The target was a bacterial cytoplasmic protein, or possibly one domain of it.

Target sequence: MKYISILRGINVGGKKKIKMFDLKALYESLGFCNVITYIQSGNVIFESNVKNKTSLKVLIEEAIKSKYKFSVPVELRTHRELANIIKNCPFGDVDLEENGTKVLVTFFDAAPSNDNVKKLLNTVVLPEQLVVKGKEAYVYCPGGYGKSKLSNTFLEKKFDVNATTRNWKSVSTLFELSM

Starting minibinder sequence: GNSAESLYKIMRRFAELYDLLKKGSEYEYSDEFHEIYQELADMLIKYFGFSTENASILVDDQIIRMLERLSQ

Here is the predicted structure of the unmutated complex.
């Protein structure tokens, strides 16, 4: 089964330094096949016969902590789940090829409560848009993500979940690489 | 002033990343690329007040654009 894993907060802020060559070797040492790393923010495609994503998440996080002595939250999706995430993008009026860095996907470790989603959606101001679908949120930031209040940390706090965010171009490329 | 100097330093380091990628895809994994990536993210935080997540997303965006350019 093909998996996509995304690592939160590595190689930034002078902390959590992980070389991509070493990250690939670490995944291979866990028995994963066909390991591909993508960009220094920490995106790793791999194959495993293990079907339990929670077991894989824990295994990877423990291996990173054991080797590097710091904790890195890891989110996993299957190739099929990523295909569905792409298919379900709600911004039909947005040219994703032109605006692929202004559309972002936030991956949650658990689906936020409906009450928390409703509360936050009432406060979102155009032209920014936020749509929550299960364990993912789609964020449209026409002024750029750097100017947006809909940050990864903000969504984590409002939804009481752990999250990792990537731009649409990264998500699309990770899907292509996982085919 | 200082803002212009900081922007110039950032632009120069992006140009160095692009030069590394032009040498071949294996340079994406070089120690030099790894160091410049972190320096760029840290300069965005230090000089422009980006959060760590926003700095990473912006640097990733620039690398993605470089890779697309080189694949054409």
């Amino acid at each position: 089964m093909k998996y996509i894993s995304i690592l939160r907060g590595i190689n930034v802020g002078g902390k959590k330094k992980i070389k991509m060559f070493d990250l690939k070797a670490l995944y291979e040492s866990l028995g994963f096949c066909n390991v591909i790393t993508y960009i220094q923010s920490g995106n790793v495609i791999f194959e495993s016969n293990v079907k339990n994503k929670t077991s894989l998440k824990v295994l990877i996080e423990e291996a990173i902590k054991s080797k590097y002595k710091f904790s890195v939250p890891v989110e996993l999706r299957t190739h099929r789940e990523l295909a569905n995430i792409i298919k379900n993008c709600p911004f039909g009026d947005v040219d994703l090829e032109e605006n692929g860095t202004k559309v972002l996907v936030t991956f949650f470790d658990a689906a936020p409560s409906n009450d928390n989603v409703k509360k936050l959606l009432n406060t979102v101001v155009l032209p920014e848009q936020l749509v929550v679908k299960g364990k993912e949120a789609y964020v449209y930031c026409p002024g750029g993500y750097g100017k947006s209040k809909l940050s990864n940390t903000f969504l984590e706090k409002k939804f009481d979940v752990n999250a990792t965010t990537r731009n649409w171009k990264s998500v699309s490329t990770l899907f292509e690489l996982s085919m | 002033g200082n803002s212009a100097e900081s922007l110039y330093k950032i632009m120069r380091r992006f140009a160095e990343l692009y030069d590394l990628l032009k040498k071949g895809s294996e340079y994406e994994y070089s120690d030099e690329f790894h160091e410049i990536y972190q320096e760029l993210a840290d300069m965005l935080i230090k000089y422009f007040g980006f959060s760590t997540e926003n700095a990473s997303i912006l640097v990733d965006d620039q690398i993605i654009r470089m890779l697309e350019r080189l694949s054409q």

All structures and outcomes described here were predicted by computation, and none was tested in the laboratory.

## Design 1: positions 53 and 57

Glu53→Thr and Ile57→Lys both altered the binder's third helix. Glu53 had hydrogen-bonded to the target's Ser151, Asn152 and Thr153, while Ile57 lay against its Leu104, Tyr145 and Thr165.

Predicted affinity was much lower than for the starting design, which remained the incumbent. No reliable bound structure emerged. Burying a charged lysine in a largely nonpolar patch was a plausible cause, although the threonine could have contributed.

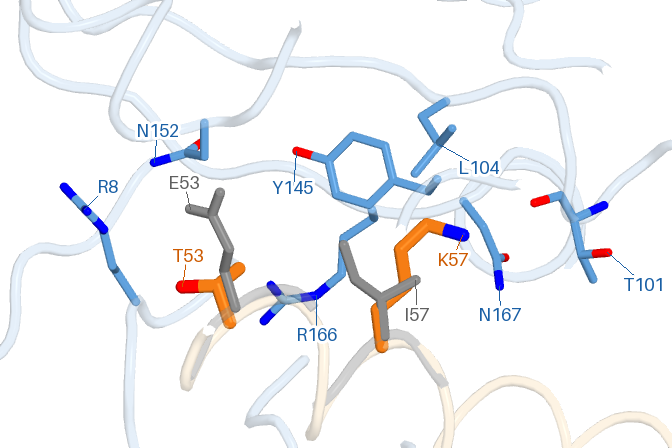
Glu53→Thr and Ile57→Lys overlaid on the earlier pose near target Leu104, Tyr145 and Asn152, with old side chains gray, new ones orange and target residues blue. Dashes in these pictures mark polar contacts in a single prediction; a bond that most other predictions lack is treated as absent in the text.

## Design 2: positions 33 and 52

Phe33→Ala shortened a second-helix side chain that rested on target Gln40. Thr52→Glu replaced a third-helix residue touching target Val12.

This design was expected to be a stronger binder and became the incumbent, carrying both substitutions forward. Glu52 kept the Val12 contact, reached target Gly13 and formed a salt bridge with target Lys15. Ala33 only grazed Gln40, but binder Tyr29 gained packing against target Tyr38 and Ile39 and a hydrogen bond to the latter's backbone. Either the new charge pair or extra room for Tyr29 might have explained the gain.

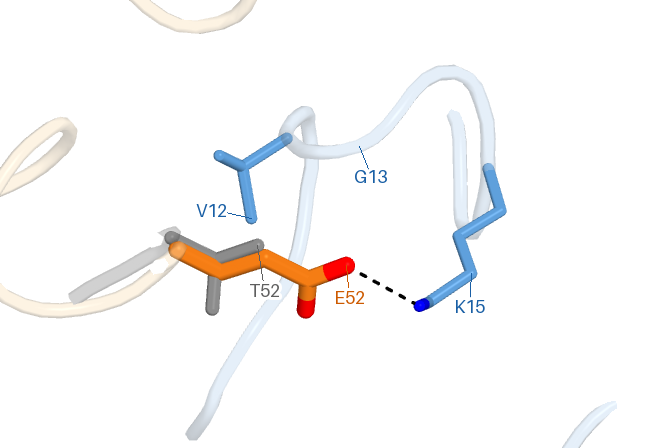
Thr52→Glu beside target Val12, Gly13 and Lys15.

## Design 3: positions 61 and 68

Asp61→Ser and Glu68→Asp shortened two residues late in the third helix. Asp61 had hydrogen-bonded to target Thr101, and Glu68 had paired with target Lys169.

Predicted affinity was about the same, so the incumbent stayed. Ser61 still touched Thr101 but hydrogen-bonded to target Asn167 instead, and Asp68 preserved the salt bridge. Each apparently offered an equivalent polar interaction.

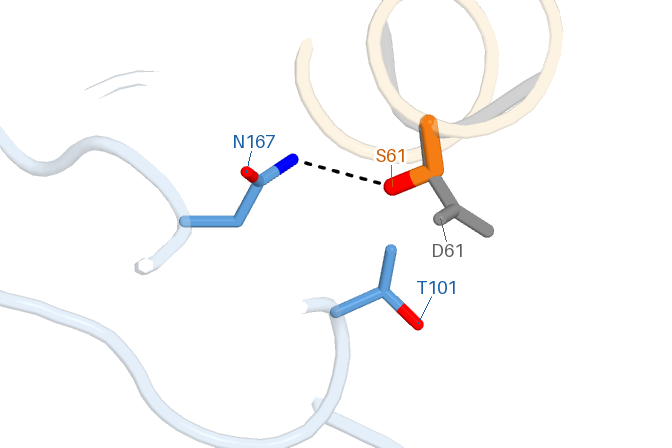
Asp61→Ser with target Thr101 and Asn167.

## Design 4: positions 34 and 56

His34→Phe changed a second-helix ring lying against target Lys19. Ser56→Lys lengthened a third-helix residue that just brushed target Ser41.

The result was expected to be a far weaker binder, and it had no dependable pose. Phenylalanine lacks histidine's polar nitrogens, and lysine adds bulk and positive charge facing a lysine-rich surface. Either could have been responsible, and both were discarded.

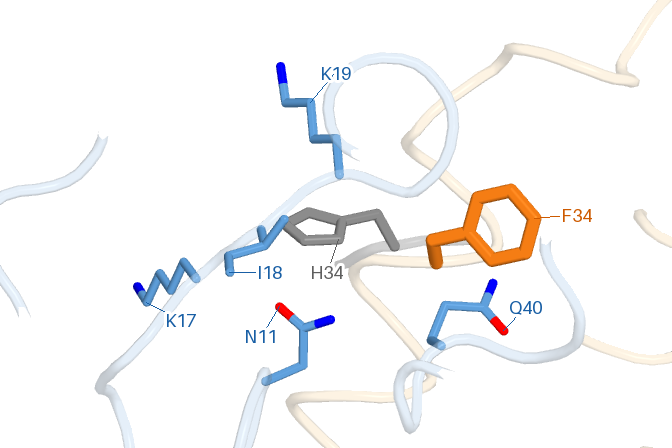
His34→Phe overlaid on the earlier pose near target Lys17, Ile18 and Lys19.

## Design 5: positions 29 and 53

Tyr29→Trp was paired with Glu53→Arg. Tyr29, in a binder loop, had nestled among the target's Met20, Phe21, Tyr38, Ile39 and Gln40, hydrogen-bonding to the backbone of its Thr37 and Ile39. In the incumbent, Glu53 simply rested on target Asn152.

Predicted affinity fell sharply, and the incumbent held. The variant could not be placed with confidence. Tryptophan, bulkier and lacking the hydroxyl, may have fitted the niche poorly, but the charge reversal at 53 was also a suspect.

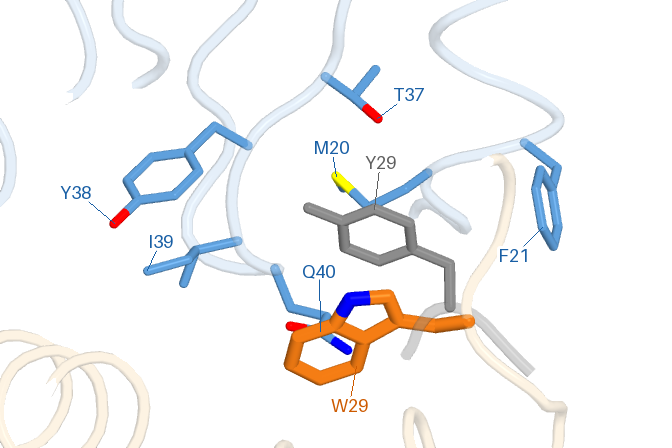
Tyr29→Trp overlaid on the earlier pose among target Met20, Phe21 and Thr37 to Gln40.

## Design 6: positions 53 and 57

Glu53→Met and Ile57→Met replaced the binder residues touching, respectively, target Asn152 and the target patch of Leu104, Tyr145 and Thr165.

Predicted affinity hardly moved, and neither was kept. Met57 covered the same patch, while Met53 touched target Arg8 and Thr164 as well as Asn152. This suggested that position 57 could accept another sizeable hydrophobic residue, and that 53 did not need its charge.

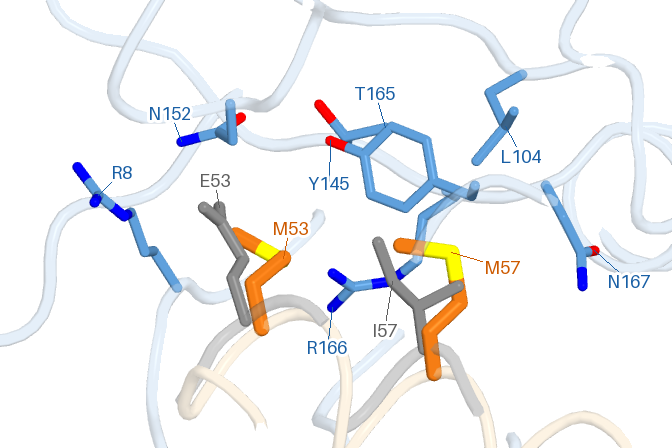
Glu53→Met and Ile57→Met near target Arg8, Leu104, Tyr145, Asn152 and Thr165.

## Design 7: positions 37 and 52

Tyr37→Gln replaced a second-helix ring spanning target Asn11, Gln40 and Ser41. Glu52→Ser changed the residue that touched target Val12 and Gly13 and paired with its Lys15.

Much weaker binding was predicted, leaving the incumbent in place. No trustworthy complex was obtained. Losing a broad packing surface and a salt bridge together probably explained the drop, though their shares could not be separated.

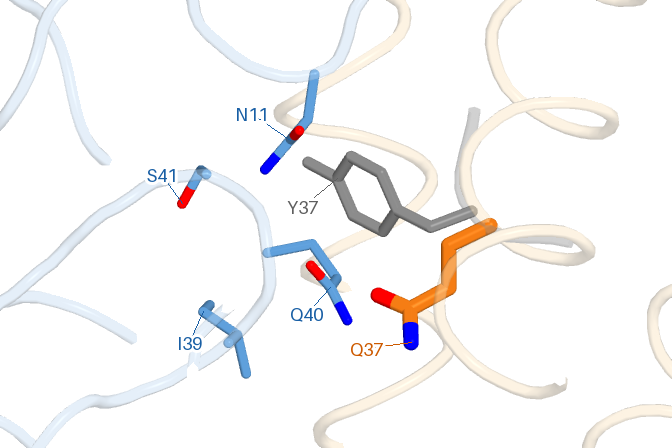
Tyr37→Gln with target Asn11, Gln40 and Ser41.

## Design 8: positions 33 and 60

Ala33→Met enlarged a residue at the edge of target Gln40. Asp60→Gln altered a third-helix residue that touched target Ile39 and hydrogen-bonded to target Ser41.

This design was expected to bind about as well as the incumbent and did not replace it. Gln60 kept the Ser41 bond but left Ile39. Met33 packed against Gln40, while binder Tyr29 lost backbone hydrogen bonds to the target, so gains and losses may have cancelled.

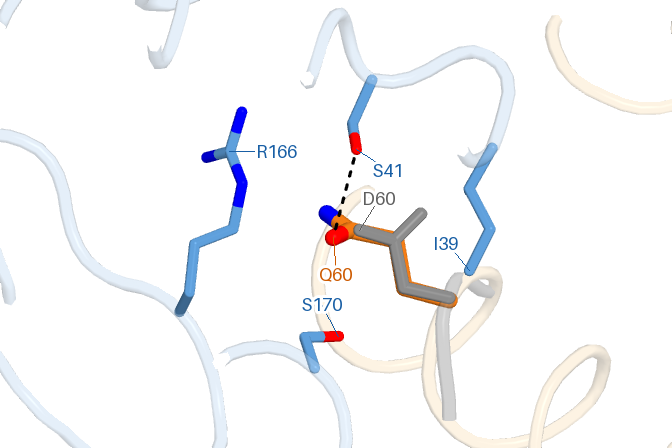
Asp60→Gln beside target Ile39 and Ser41.

## Design 9: positions 37 and 61

Tyr37→Leu came with Asp61→His. The tyrosine had covered target Asn11, Gln40 and Ser41, and the aspartate had hydrogen-bonded to target Thr101.

Predicted affinity was far lower, and both were dropped. Leu37 reached only Gln40, and His61 touched Thr101 without the hydrogen bond. Binder Glu28 also lost its backbone bond to Gln40. Leucine seemed too short to stand in for the ring, although histidine may have added to the cost.

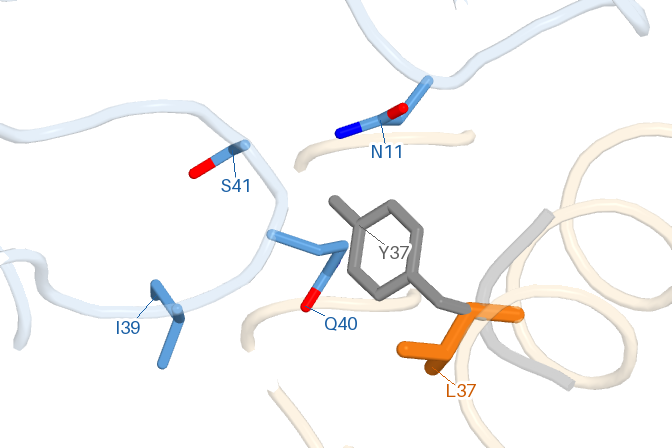
Tyr37→Leu with target Asn11, Gln40 and Ser41.

## Design 10: positions 45 and 53

Ile45→Ser changed a second-helix residue only marginally in contact with target Val12 and Gly13. Glu53→Tyr put a ring where glutamate had met target Asn152.

The pair was expected to make a much weaker binder and was not retained. With no credible pose, contacts offered no explanation. Tyrosine might have crowded the target, or Ile45 might have been supporting the binder's own fold.

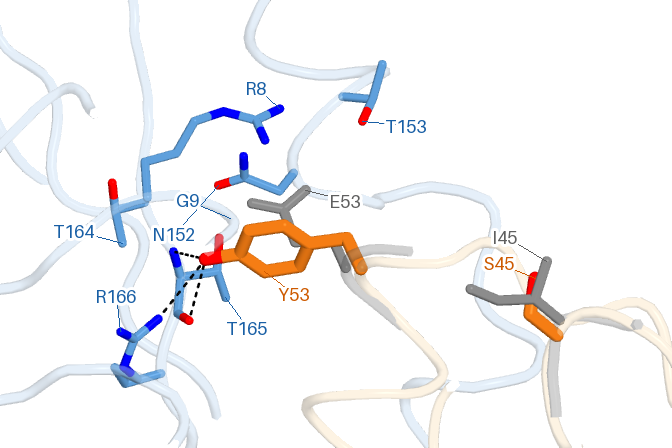
Glu53→Tyr and Ile45→Ser, with target Arg8, Asn152, Thr153 and Thr164 among the residues drawn.

## Design 11: positions 38 and 53

Gln38→Tyr replaced a second-helix residue lying on target Asn11 and Lys17. Glu53→Ser trimmed the side chain next to target Asn152.

Predicted affinity was essentially unchanged, as was the incumbent. The binder's new Tyr38 kept the same neighbours, and Ser53 made only faint contact. Binder His34 gained a hydrogen bond to the backbone of target Met20. Both substituted positions appeared to allow some variety.

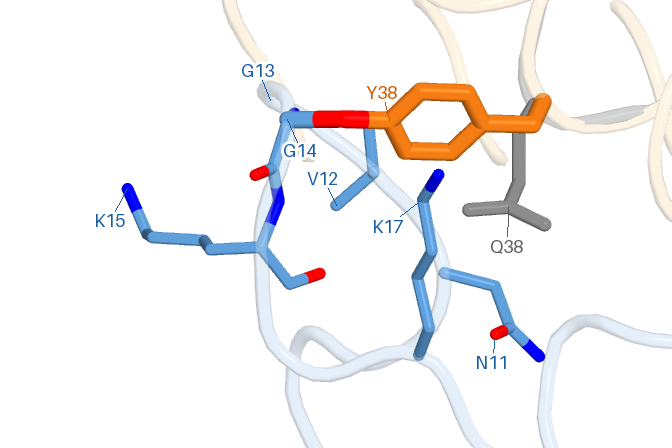
Gln38→Tyr near target Asn11 and Lys17.

## Design 12: positions 34 and 45

His34→Tyr and Ile45→Thr both lay in the second helix, where His34 had touched target Lys19 and Ile45 had skimmed target Val12 and Gly13.

Predicted affinity was lower, so the incumbent stood. Tyr34 spread across target Lys17, Ile18 and Lys19, but Thr45 made no lasting contact, and binder Tyr29 lost its hold on target Tyr38 and Ile39. The larger ring or the polar residue at 45 may have shifted the binder.

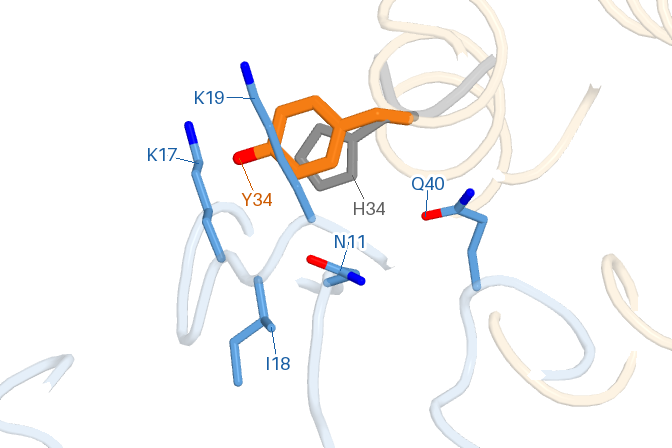
His34→Tyr beside target Lys17, Ile18 and Lys19.

## Design 13: positions 51 and 54

Ser51→Glu changed a residue in the loop before the third helix that had no persistent target contact. Asn54→Gln lengthened one resting on target Tyr145 and Gly146.

Predicted affinity was higher, and this became the incumbent with both substitutions. Glu51 hydrogen-bonded to target Ser151 and Thr153, which binder Glu53 had engaged in the starting design. Gln54 stayed on Tyr145 and bonded to the backbone of target Ser148, while binder Phe50 settled against Gly146. Longer side chains probably brought these polar partners within reach, though neither substitution was tried alone.

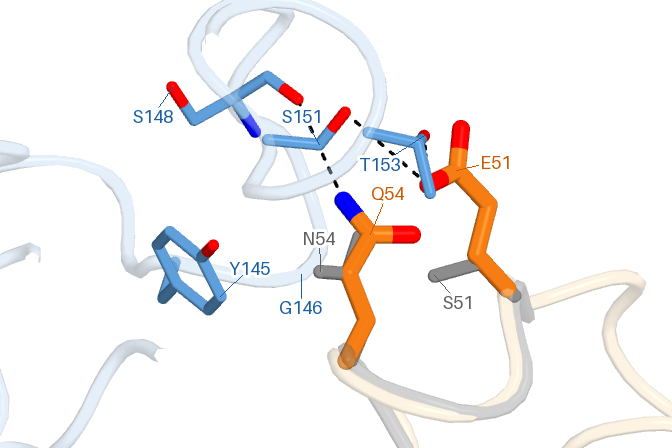
Ser51→Glu and Asn54→Gln with target Tyr145, Gly146, Ser148, Ser151 and Thr153.

## Design 14: positions 56 and 63

Ser56→Thr and Ile63→Val were conservative third-helix substitutions. Ser56 had been grazing target Val12, and Ile63 had packed against target Ile39.

Binding was expected to be similar, and the incumbent remained. Thr56 touched target Ser41 and Val63 still met Ile39, although binder Gln54 lost its bond to target Ser148. These sites seemed to tolerate small changes in size.

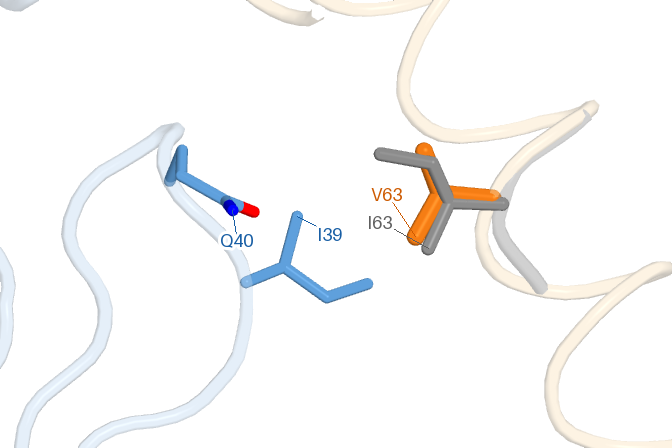
Ile63→Val near target Ile39 and Gln40.

## Design 15: positions 25 and 61

Ser25→Pro altered a loop residue with no regular target contact. Asp61→Asn neutralized a side chain that now touched target Thr101 and hydrogen-bonded to target Asn167.

Predicted affinity stayed level, and neither was adopted. Pro25 remained clear of the target, and Asn61 reproduced the aspartate's contacts. Hydrogen bonding, more than charge, appeared to matter at 61.

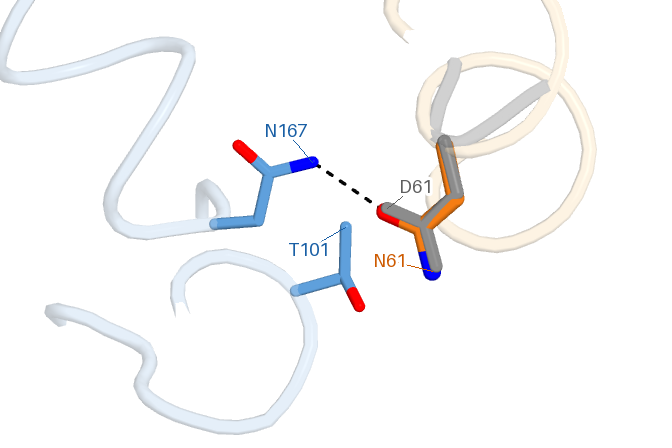
Asp61→Asn with target Thr101 and Asn167.

## Design 16: positions 51 and 60

Glu51→Asn and Asp60→Asn replaced two acids with amides. Glu51 had bonded to target Ser151 and Thr153, while Asp60 had touched target Ile39 and bonded to target Ser41.

This design was expected to be a weaker binder and was set aside. Asn60 kept its contacts, whereas Asn51 scarcely reached its partners. The lost hydrogen bonds at 51 were the likelier cause, though reduced negative charge could also have mattered.

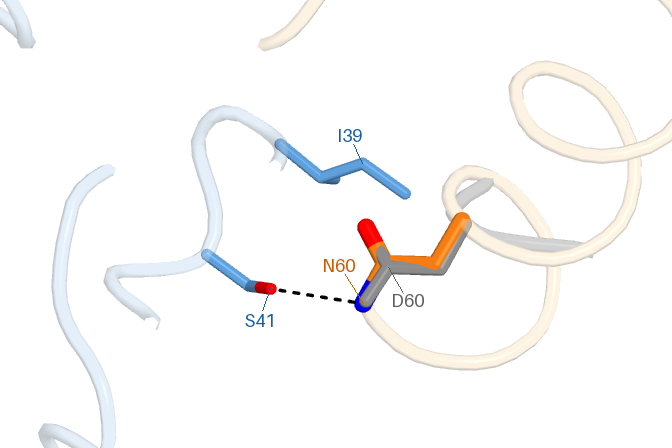
Asp60→Asn beside target Ile39 and Ser41.

## Design 17: positions 37 and 57

Tyr37→Met changed the ring over target Asn11, Gln40 and Ser41. Ile57→Thr changed the residue covering target Leu104, Tyr145 and Thr165.

Predicted affinity dropped steeply, and the incumbent was retained. Met37 touched only Gln40 and Thr57 only Tyr145, while binder Glu28 and Tyr29 each lost hydrogen bonding to the target. Thinner packing on both helices was the probable reason.

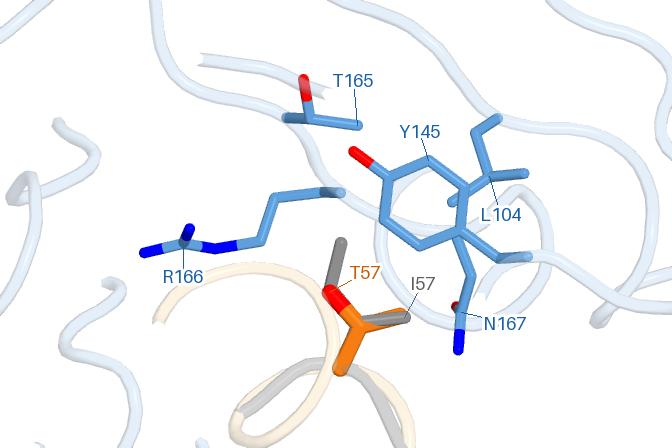
Ile57→Thr near target Leu104, Tyr145 and Thr165.

## The final design and the target's preferences

Design 13 was the best overall, carrying Phe33→Ala, Ser51→Glu, Thr52→Glu and Asn54→Gln. Its interface was modelled with confidence, and its predicted affinity was higher than the starting design's.

Final sequence: GNSAESLYKIMRRFAELYDLLKKGSEYEYSDEAHEIYQELADMLIKYFGFEEEQASILVDDQIIRMLERLSQ

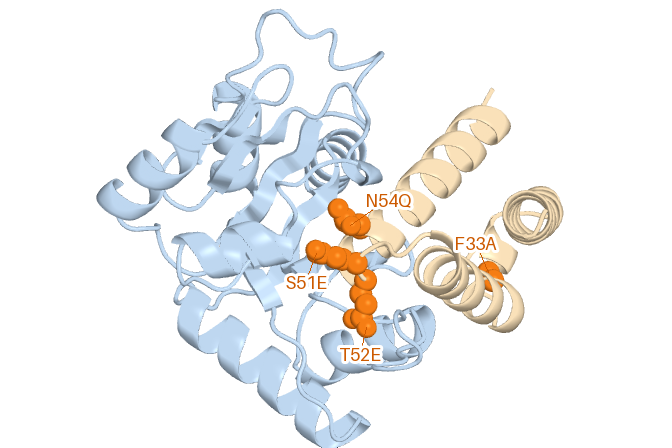
The final complex, with the target pale blue, the binder pale orange and side chains that differ from the start as orange spheres.

Substitutions always came in pairs, so single-position preferences remained inferences. The predictions favored three packing anchors on the binder: Tyr29 in the niche by target Met20 and Ile39, Tyr37 across target Asn11, Gln40 and Ser41, and isoleucine or methionine at 57 against target Leu104, Tyr145 and Thr165.

Around these, they favored long polar side chains: Glu51 for target Ser151 and Thr153, Glu52 for target Lys15, and Gln54 for target Tyr145 and Ser148. Hydrogen-bonding residues suited binder positions 60 and 61, and either acid at 68 paired with target Lys169. Binder Asp31 and Asp42, which engaged target Lys19 and the Gly13–Gly14 backbone, were never varied.

The predictions argued against replacing Tyr37 with a nonaromatic residue, making 57 polar or charged, or shortening Glu51 or Glu52. With less certainty, they also disfavored tryptophan at 29, larger rings at 34, small polar residues at 45, arginine or tyrosine at 53, lysine at 56 and histidine at 61.